Scientist: What surface does this nanobody cover on its target, the bacterial mannitol-specific phosphotransferase enzyme IIA component?

The target sequence is: MENIRIGLSSVSKEDAIRMAGQILVDSGYAGVEYIDAMLQREADLSTYIGNGTAIPHGVSEAKKAIIKTGICILQFPDGIDYGDEKVYLMIGIAGVGNEHLLILSNLAEILEDESKVLDLRTTTDIDFVYKQFTNQ

The starting nanobody is: QVQLVESGGGMVQPGGSLRLSCAASGFDIILAHMSWVRRAPGKGPEWVSTIRQLKGSTNYADSVKGRFTISRDNAKNTLYLQMNSLKPEDTALYYCAAGGGSTKPSHWGQGTQVTVSS

Predicted starting complex, target first:
Amino acid sequence: MENIRIGLSSVSKEDAIRMAGQILVDSGYAGVEYIDAMLQREADLSTYIGNGTAIPHGVSEAKKAIIKTGICILQFPDGIDYGDEKVYLMIGIAGVGNEHLLILSNLAEILEDESKVLDLRTTTDIDFVYKQFTNQ
Amino acid sequence: QVQLVESGGGMVQPGGSLRLSCAASGFDIILAHMSWVRRAPGKGPEWVSTIRQLKGSTNYADSVKGRFTISRDNAKNTLYLQMNSLKPEDTALYYCAAGGGSTKPSHWGQGTQVTVSS
């Protein structure tokens, strides 16, 4: 629940990624150096995955900064600029070892459903968001 | 840094098979639209196949449908193109390409040559 932030005011892409990274750090999932790794990864190749959604995370070389597996969810109802795209839903990821790919696969099932993403990016109900990412 | 390195090209007779590989680094290929694009001698780029980010839906150019198969190994971070029933018109330099959330590729490998001739 504390890793979910809804109704956020729009900020720059970089500030949004810093917010996501700081939540991962504050929750004990990663060390502070993971934040810069997330920024570098986004600069190398965007983590935008369609349907107004991005999934910032660090490059594989940043694995040593990850303490344990976790995610955070940020909702920007008015969108943030991602180049030619807008992002309304940002999921920050810290995944140890093989859990990284497992997280991405599970998120794909949720995030490729356009109607589900539309509901997630417009809701004011934090429990609804929690249920979608915890399998109810 | 994003890098894409193709391999597996070579010379083969008509009707033969080849499997191309593309080793990716600097990103997870599950998060990208991954494509094969080819450039025949004296011709512009021709899209061959794409495997979409995440669940990995595949799509093919009509000219290769049924003969070529795109696939990926997310754990090895490697993209593949299995090419069967090769024809002389498949002769080209084959590139691996990656696009983030955009379907338009932003990163390209150096290519691997495929030559189909008797």
């Amino acid at each position: 629940m504390e890793n979910i932030r809804i109704g956020l005011s729009s900020v720059s892409k970089e500030d949004a990624i810093r917010m996501a990274g700081q939540i991962l750090v504050d929750s004990g999932y990663a060390g502070v150096e993971y934040i810069d790794a997330m920024l570098q990864r986004e600069a190398d190749l965007s983590t935008y995955i369609g349907n107004g959604t991005a999934i910032p995370h660090g490059v594989s070389e940043a694995k040593k900064a990850i303490i344990k597996t976790g995610i955070c969810i940020l909702q920007f109802p008015d969108g943030i600029d991602y180049g030619d795209e807008k992002v309304y839903l940002m999921i920050g990821i810290a995944g140890v070892g093989n859990e990284h790919l497992l997280i991405l696969s599970n998120l794909a099932e949720i995030l490729e459903d356009e109607s589900k993403v539309l509901d997630l990016r417009t809701t004011t109900d934090i429990d609804f968001v929690y249920k979608q990412f915890t399998n109810q | 840094q994003v890098q894409l390195v193709e391999s597996g090209g070579g010379m083969v007779q008509p009707g033969g098979s080849l499997r191309l590989s593309c080793a990716a680094s600097g990103f997870d290929i599950i998060l990208a639209h991954m494509s094969w694009v080819r450039r025949a001698p004296g011709k512009g780029p021709e899209w061959v196949s794409t495997i979409r980010q995440l669940k990995g839906s595949t799509n093919y150019a009509d000219s290769v449908k049924g003969r070529f198969t795109i696939s990926r190994d997310n754990a090895k971070n490697t993209l593949y193109l299995q090419m069967n029933s090769l024809k002389p018109e498949d002769t080209a330099l084959y590139y691996c390409a990656a696009g983030g959330g955009s379907t338009k590729p932003s990163h390209w490998g150096q290519g691997t040559q495929v030559t189909v001739s008797s």

Colleague: It covers loops and helices where hydrophobic target residues, including Leu45, Ile49 and Leu104, lie among charged ones. The structures and binding changes alike are computed, not measured. Each step makes replacements in the template, the best design so far.

Scientist: Hypothetically, would Asp28Thr + Gly100Trp make binding worse or better?

Colleague: Far worse, by prediction. In CDR1, Asp28 hydrogen-bonds to target His100, while Gly100 in CDR3 grazes target Leu45, Ser46 and Tyr48. The variant has no reliable placement. Losing that bond or crowding the loop with tryptophan could be responsible.

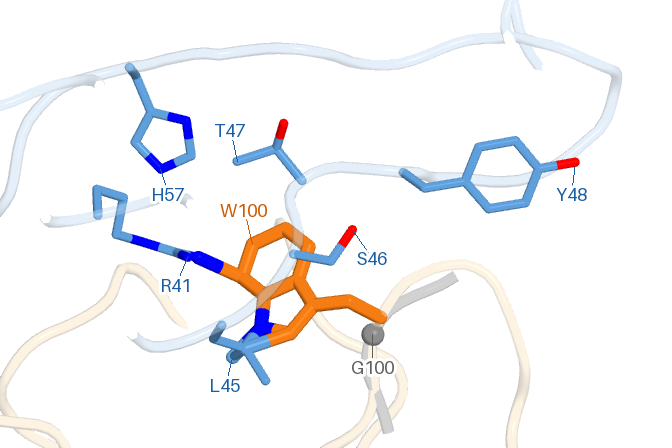
Gly100Trp near target Leu45, Ser46 and Tyr48, with the old side chain gray, the new one orange and target residues blue. Each close-up shows one of several predicted models, with close polar atoms joined by dashes; some don't hold up in repeat predictions, and the text doesn't count them.

Scientist: Is Leu31Ser + Gly100Ser a gain-of-affinity change?

Colleague: Yes, predicted affinity improves, and this becomes the template. CDR1 position 31 trades packing on target Ile55 and Leu104 for a hydrogen bond to Arg41, and binder Ser100 settles against target Ser46. Binder Asp28 also gains a salt bridge to target Lys63. Small polar side chains seem to suit these sites, though neither replacement can be credited alone.

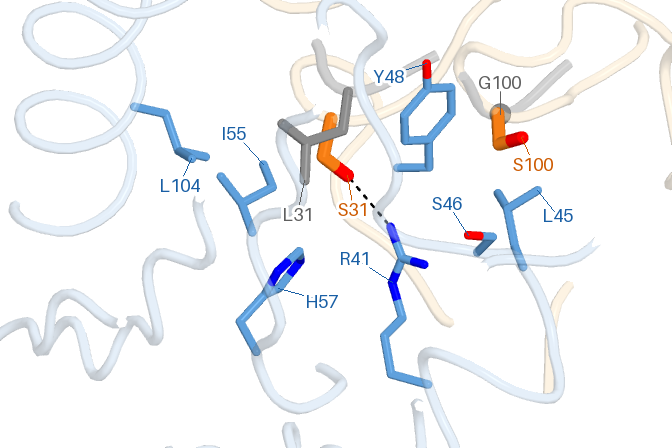
Leu31Ser + Gly100Ser near target Arg41, Ser46 and Ile55.

Scientist: Is Ile30Leu + Ala32Tyr + Leu54Asp an improvement over the template?

Colleague: No, it's a large predicted setback, without a dependable bound arrangement. In the template, CDR1's Ile30 and CDR2's Leu54 both lean on target Leu104, and binder Ala32 skims target Leu45. Aspartate would bring charge to a hydrophobic patch, and tyrosine may not fit.

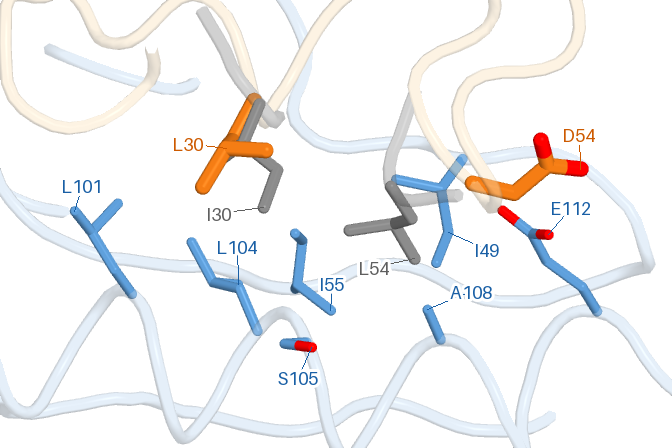
Leu54Asp and Ile30Leu laid onto the earlier pose, near target Ile49, Leu104 and Ala108.

Scientist: Would Gly99Ala + Gly101Ala, both in CDR3, weaken or strengthen binding?

Colleague: Neither, as modelled, so the template stays. Position 99 still just brushes target Leu45. Position 101 exchanges a backbone hydrogen bond with target Tyr48 for packing against it, perhaps an even trade.

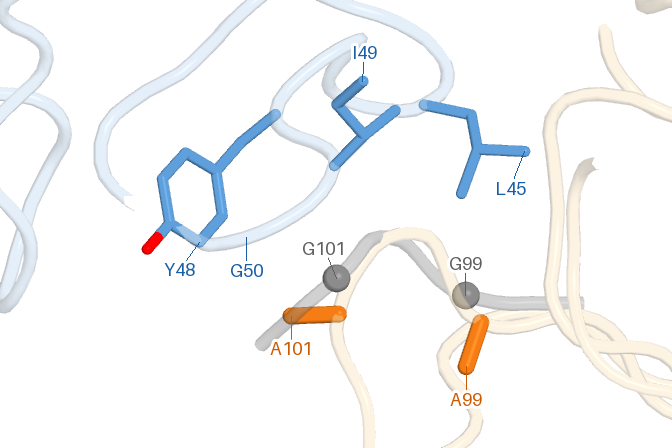
Gly99Ala + Gly101Ala near target Leu45, Tyr48 and Ile49.

Scientist: Does Gln53Asn + Gly101Ala + Ser102Gly gain affinity?

Colleague: Yes, computed affinity improves, and all three carry forward. In CDR2, the shorter Asn53 bonds to the target backbone at Ile49 instead of Tyr48. Binder Ala101 now packs on target Tyr48 and Ile49 while keeping the backbone bond it lacks in the previous step. A flexible glycine next door may allow both. Binder Lys55 gains a salt bridge to target Glu109, while Asp28 loses its own.

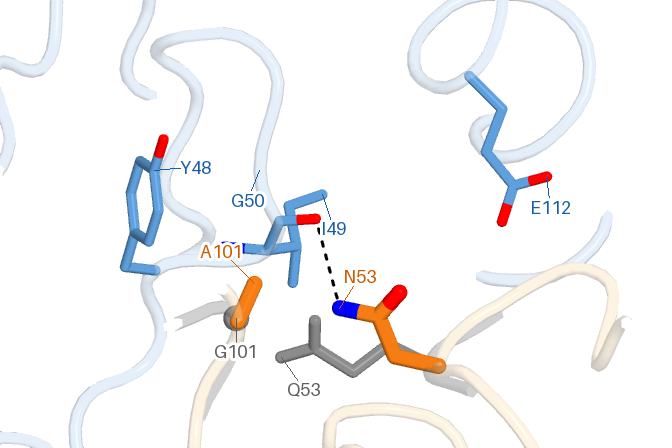
Gly101Ala and Gln53Asn near target Tyr48, Ile49 and Gly50.

Scientist: Does Asp28Asn + Ser31Gln + Lys55Gln improve on that template?

Colleague: No, predicted binding declines. Asn28 and Gln31 preserve the hydrogen bonds to target His100 and Arg41 and add packing. In CDR2, however, Gln55 loses the salt bridge to target Glu109 and contact with Ala108. Removing charges or enlarging position 31 may outweigh the additions.

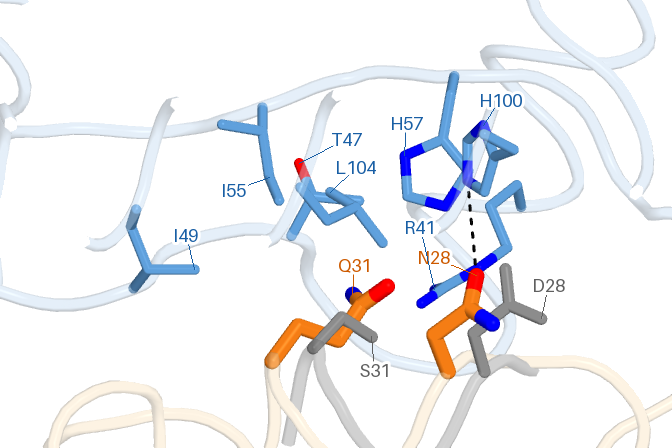
Ser31Gln and Asp28Asn near target Arg41, Ile55 and His100.

Scientist: Would Ser31Leu + Ala101Asn make binding worse or better?

Colleague: Worse, in the prediction. Leu31 rests against target Ile49, Ile55 and Leu104, but its side chain cannot hydrogen-bond to Arg41. Binder Asn101 has no lasting contact, giving up alanine's backbone bond and packing. The added hydrophobic contact apparently doesn't repay those losses.

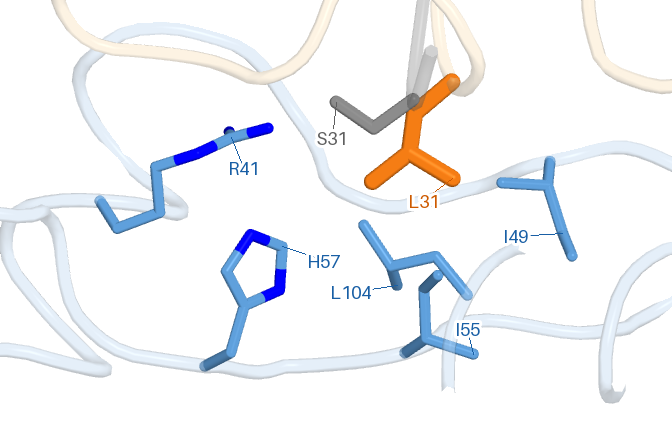
Ser31Leu near target Arg41, Ile49, Ile55 and Leu104.

Scientist: Is Asp28Tyr + Ala32Trp + Ala101Phe a gain in affinity?

Colleague: No, expected affinity falls sharply, and the complex has no trustworthy geometry. Aromatic rings replace the aspartate bonded to target His100 and the alanines beside target Leu45 and Tyr48. Crowding is plausible, but no single ring can be blamed.

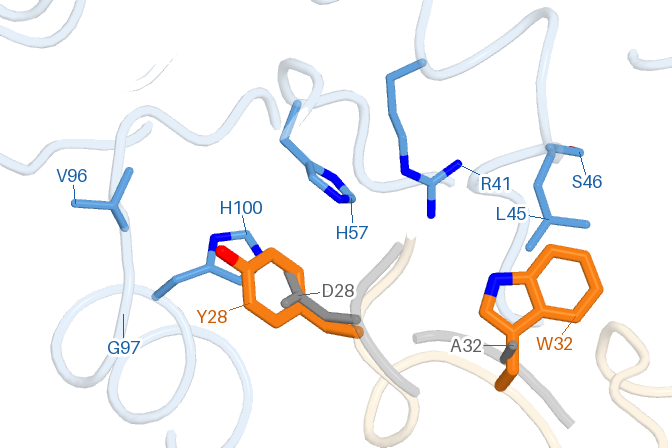
Asp28Tyr and Ala32Trp near target Arg41, Leu45 and His100.

Scientist: Is the Phe27Trp + Ser100Arg variant an improvement?

Colleague: No, it's a predicted setback. In CDR1, Trp27 keeps phenylalanine's contact with target Leu45 and also reaches Arg41. Binder Arg100 still meets target Ser46, adding packing on Tyr48 and a salt bridge to Glu85. These contacts look favorable and don't explain the decline.

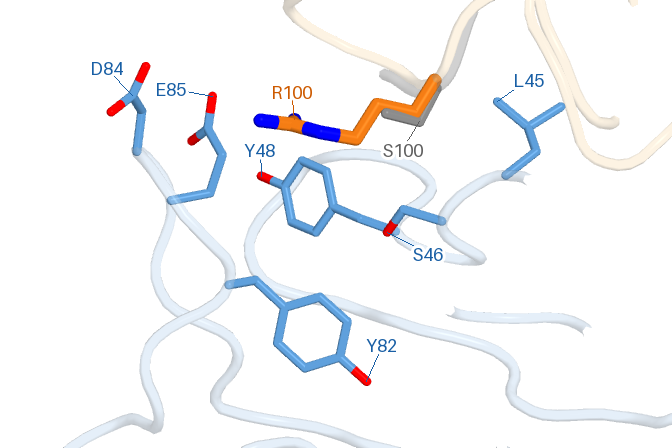
Ser100Arg near target Ser46, Tyr48 and Glu85.

Scientist: Hypothetically, would Gly26Ala + Gly102Glu + Ser106Gly hurt binding or help it?

Colleague: It is predicted to hurt. CDR1 position 26 stays peripheral, and CDR3 position 106 loses its faint touch on target Leu45. Where binder Gly102 merely skims target Glu85, glutamate brings two negative charges together, so repulsion may contribute.

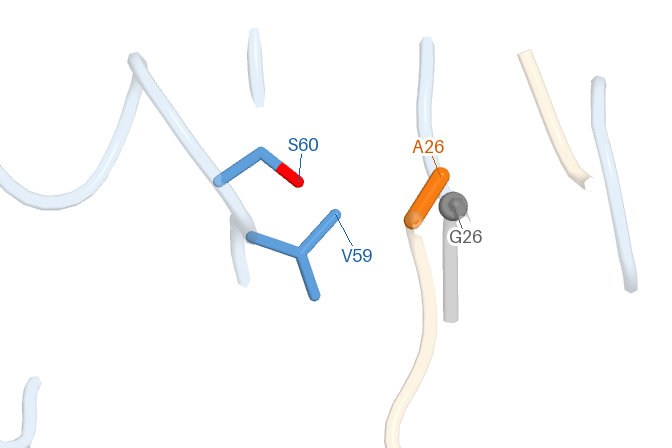
Gly26Ala near target Val59 and Ser60.

Scientist: Does Phe27Glu + Gly102Tyr raise affinity?

Colleague: No, it greatly reduces modelled affinity. Glu27 forms a salt bridge with target Arg41 but leaves Leu45 and approaches the negatively charged Asp44. Binder Tyr102 lies against target Tyr48 and Gly50, while binder Asn53 loses its hydrogen bond. The new contacts may come at the expense of more useful ones.

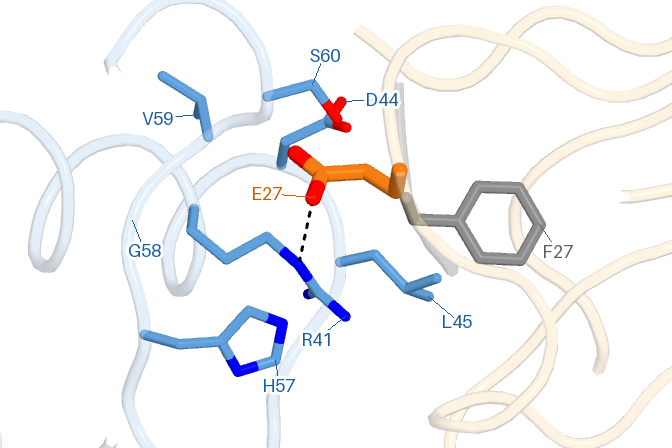
Phe27Glu near target Arg41, Asp44 and Leu45.

Scientist: Is Gly26Pro + Ser31Gly better than the template?

Colleague: No, it's expected to bind less well. Pro26 makes firmer contact with target Val59, but Gly31 has no hydroxyl to bond with target Arg41. That fits a useful role for serine, although proline could also constrain CDR1 unfavorably.

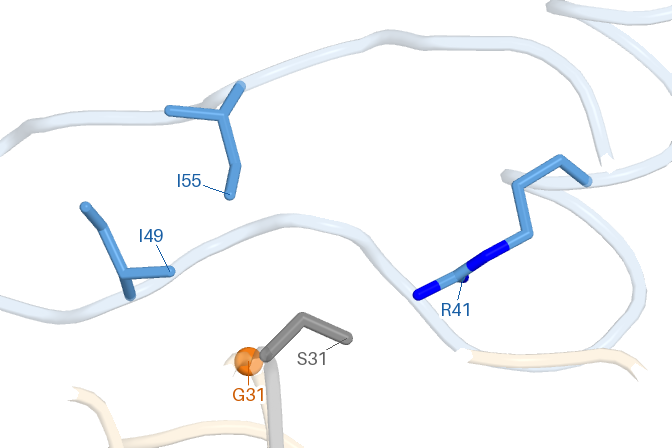
Ser31Gly near target Arg41, Ile49 and Ile55.

Scientist: Would Ala32Phe + Asn53Met make a worse binder or a better one?

Colleague: A far worse one, by prediction, with no convincing docked position. Methionine's side chain cannot reproduce asparagine's hydrogen bond to the backbone of target Ile49. Phenylalanine may also be too large for position 32, where alanine's light contact with target Leu45 needn't mean spare room.

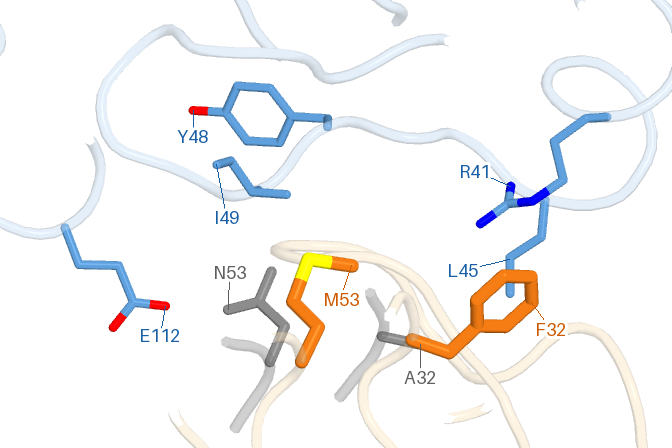
Ala32Phe + Asn53Met near target Leu45, Tyr48 and Ile49.

Scientist: Is Phe27Leu + Lys55Gly a gain-of-affinity change?

Colleague: Yes, predicted affinity improves, making this the template. Leu27 retains the packing on target Leu45. Gly55 gives up lysine's packing and salt bridge to target Glu109, yet keeps its backbone bond to Glu112. Elsewhere, binder Asp28 regains target Lys63, and binder Leu54 and framework Asn74 meet target Leu104 and Leu101, respectively. The smaller residues may let the whole interface seat better.

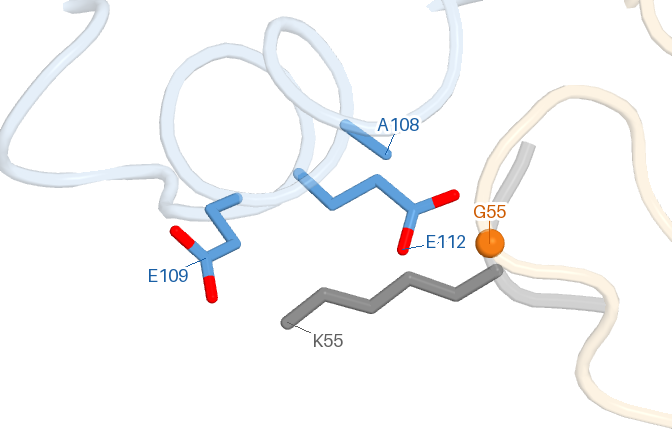
Lys55Gly near target Ala108, Glu109 and Glu112.

Scientist: Is Leu27Lys + Ala101Thr an improvement over this template?

Colleague: No, computed binding is far weaker. Lys27 leaves target Leu45 for Val59 and a salt bridge with Asp44. Thr101 keeps alanine's packing and bonds to the backbone of target Tyr48, but the backbone-to-backbone pairing is gone. Binder Asp28 switches salt bridges, and Leu54 loses target Ile49 and Leu104, suggesting a shift away from the hydrophobic patch.

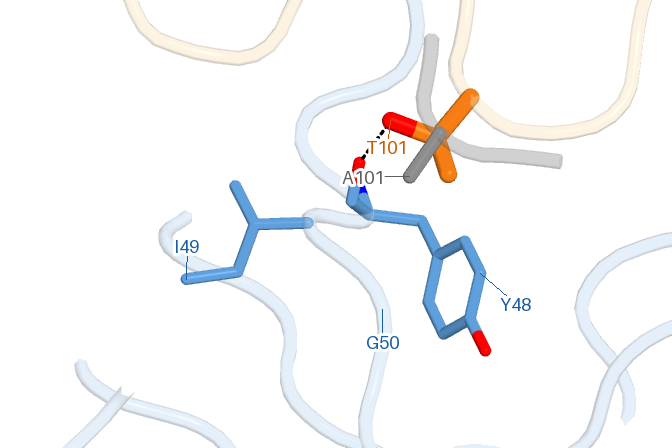
Ala101Thr near target Tyr48, Ile49 and Gly50.

Scientist: Would Ser31Tyr + Gly55Tyr weaken binding or strengthen it?

Colleague: Weaken it greatly, as modelled. Tyr31 trades the bond to target Arg41 for broad packing and a bond to His100, which binder Asp28 stops hydrogen-bonding. Tyr55 lies along target Ala108, Leu111 and Glu112 but loses the backbone bond. The rings may displace their neighbors, since binder Asn53's bond and Leu54's packing with target Ile49 also disappear.

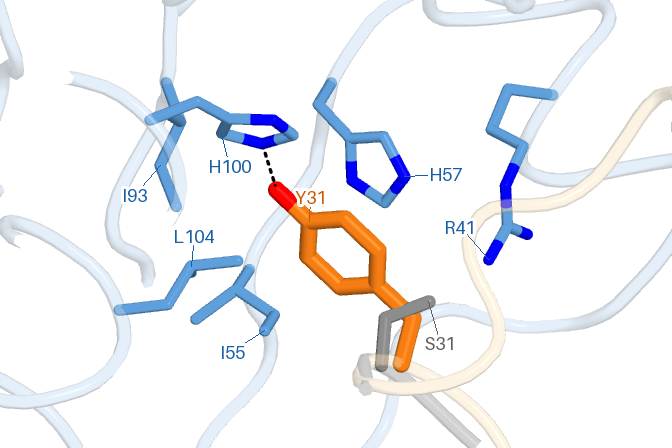
Ser31Tyr near target Arg41, Ile55, His57 and His100.

Scientist: Does Leu54Ile + Ser100Pro + His107Asp gain affinity?

Colleague: No, it reduces predicted affinity. Ile54 keeps leucine's partners, and Pro100 packs on target Leu45 as well as Ser46. The clearest loss is in CDR3, where His107 bonds to the backbone of target Asp44 and rests on Leu45, while aspartate hardly reaches either. That is a plausible cause, though not an isolated one.

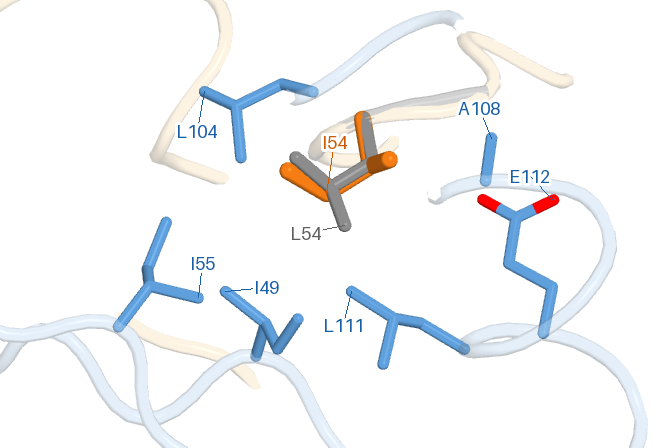
Leu54Ile near target Ile49, Leu104 and Ala108.

Scientist: Is Asp28Ser + Leu54Ala an improvement?

Colleague: No, it's a major predicted setback. Ser28 loses the salt bridge to target Lys63 and the hydrogen bond to His100. Ala54 no longer reaches target Ile49 or Leu104. Hydrogen bonds from binder Asn53, Gly55 and Ala101 vanish too, suggesting that trimming these side chains loosens the wider interface.

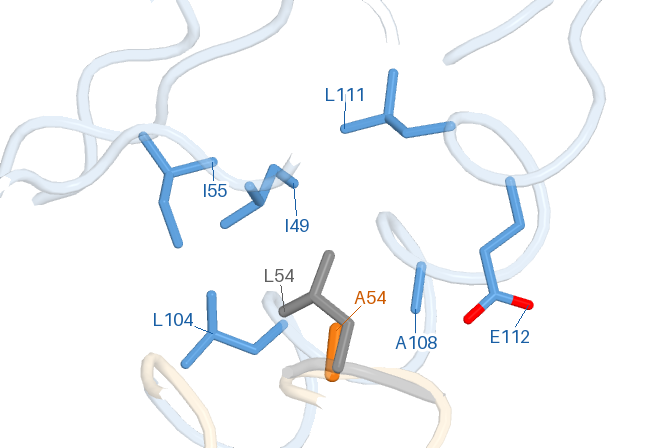
Leu54Ala near target Ile49, Leu104 and Ala108.

Scientist: Which design comes out best overall?

Colleague: The one carrying Phe27Leu + Leu31Ser + Gln53Asn + Lys55Gly + Gly100Ser + Gly101Ala + Ser102Gly. It is predicted to bind far better than the start, with a confidently modelled interface.

Its sequence is: QVQLVESGGGMVQPGGSLRLSCAASGLDIISAHMSWVRRAPGKGPEWVSTIRNLGGSTNYADSVKGRFTISRDNAKNTLYLQMNSLKPEDTALYYCAAGSAGTKPSHWGQGTQVTVSS

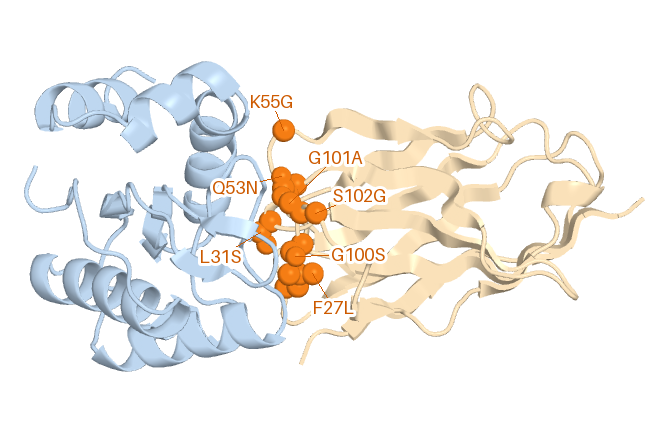
The whole final complex, with the target pale blue, the binder pale orange and side chains that differ from the start as orange spheres.

Scientist: So what does this target want from a binder?

Colleague: The predictions favor medium-sized hydrophobic side chains on its nonpolar patches: binder Leu27 on target Leu45, Ile30 on target Leu104, and Leu54 across target Ile49, Leu104 and Ala108. Around these they favor well-placed polar groups: Asp28 for target Lys63 and His100, Ser31 for target Arg41, and Asn53 and His107 for the target backbone at Ile49 and Asp44. Small residues complete the fit, with Ser100 against target Ser46, and Gly55 and Ala101 bonding through their backbones to target Glu112 and Tyr48.

They disfavor variants with charge at binder position 27, aromatic rings at 31 or 32, bulk at 100, aspartate or alanine at 54, or an acid facing target Glu85. Because the replacements come in combinations, each preference is an inference. Across the steps, an extra contact or salt bridge often fails to improve predicted binding, especially when existing hydrogen bonds and hydrophobic packing are lost along the way.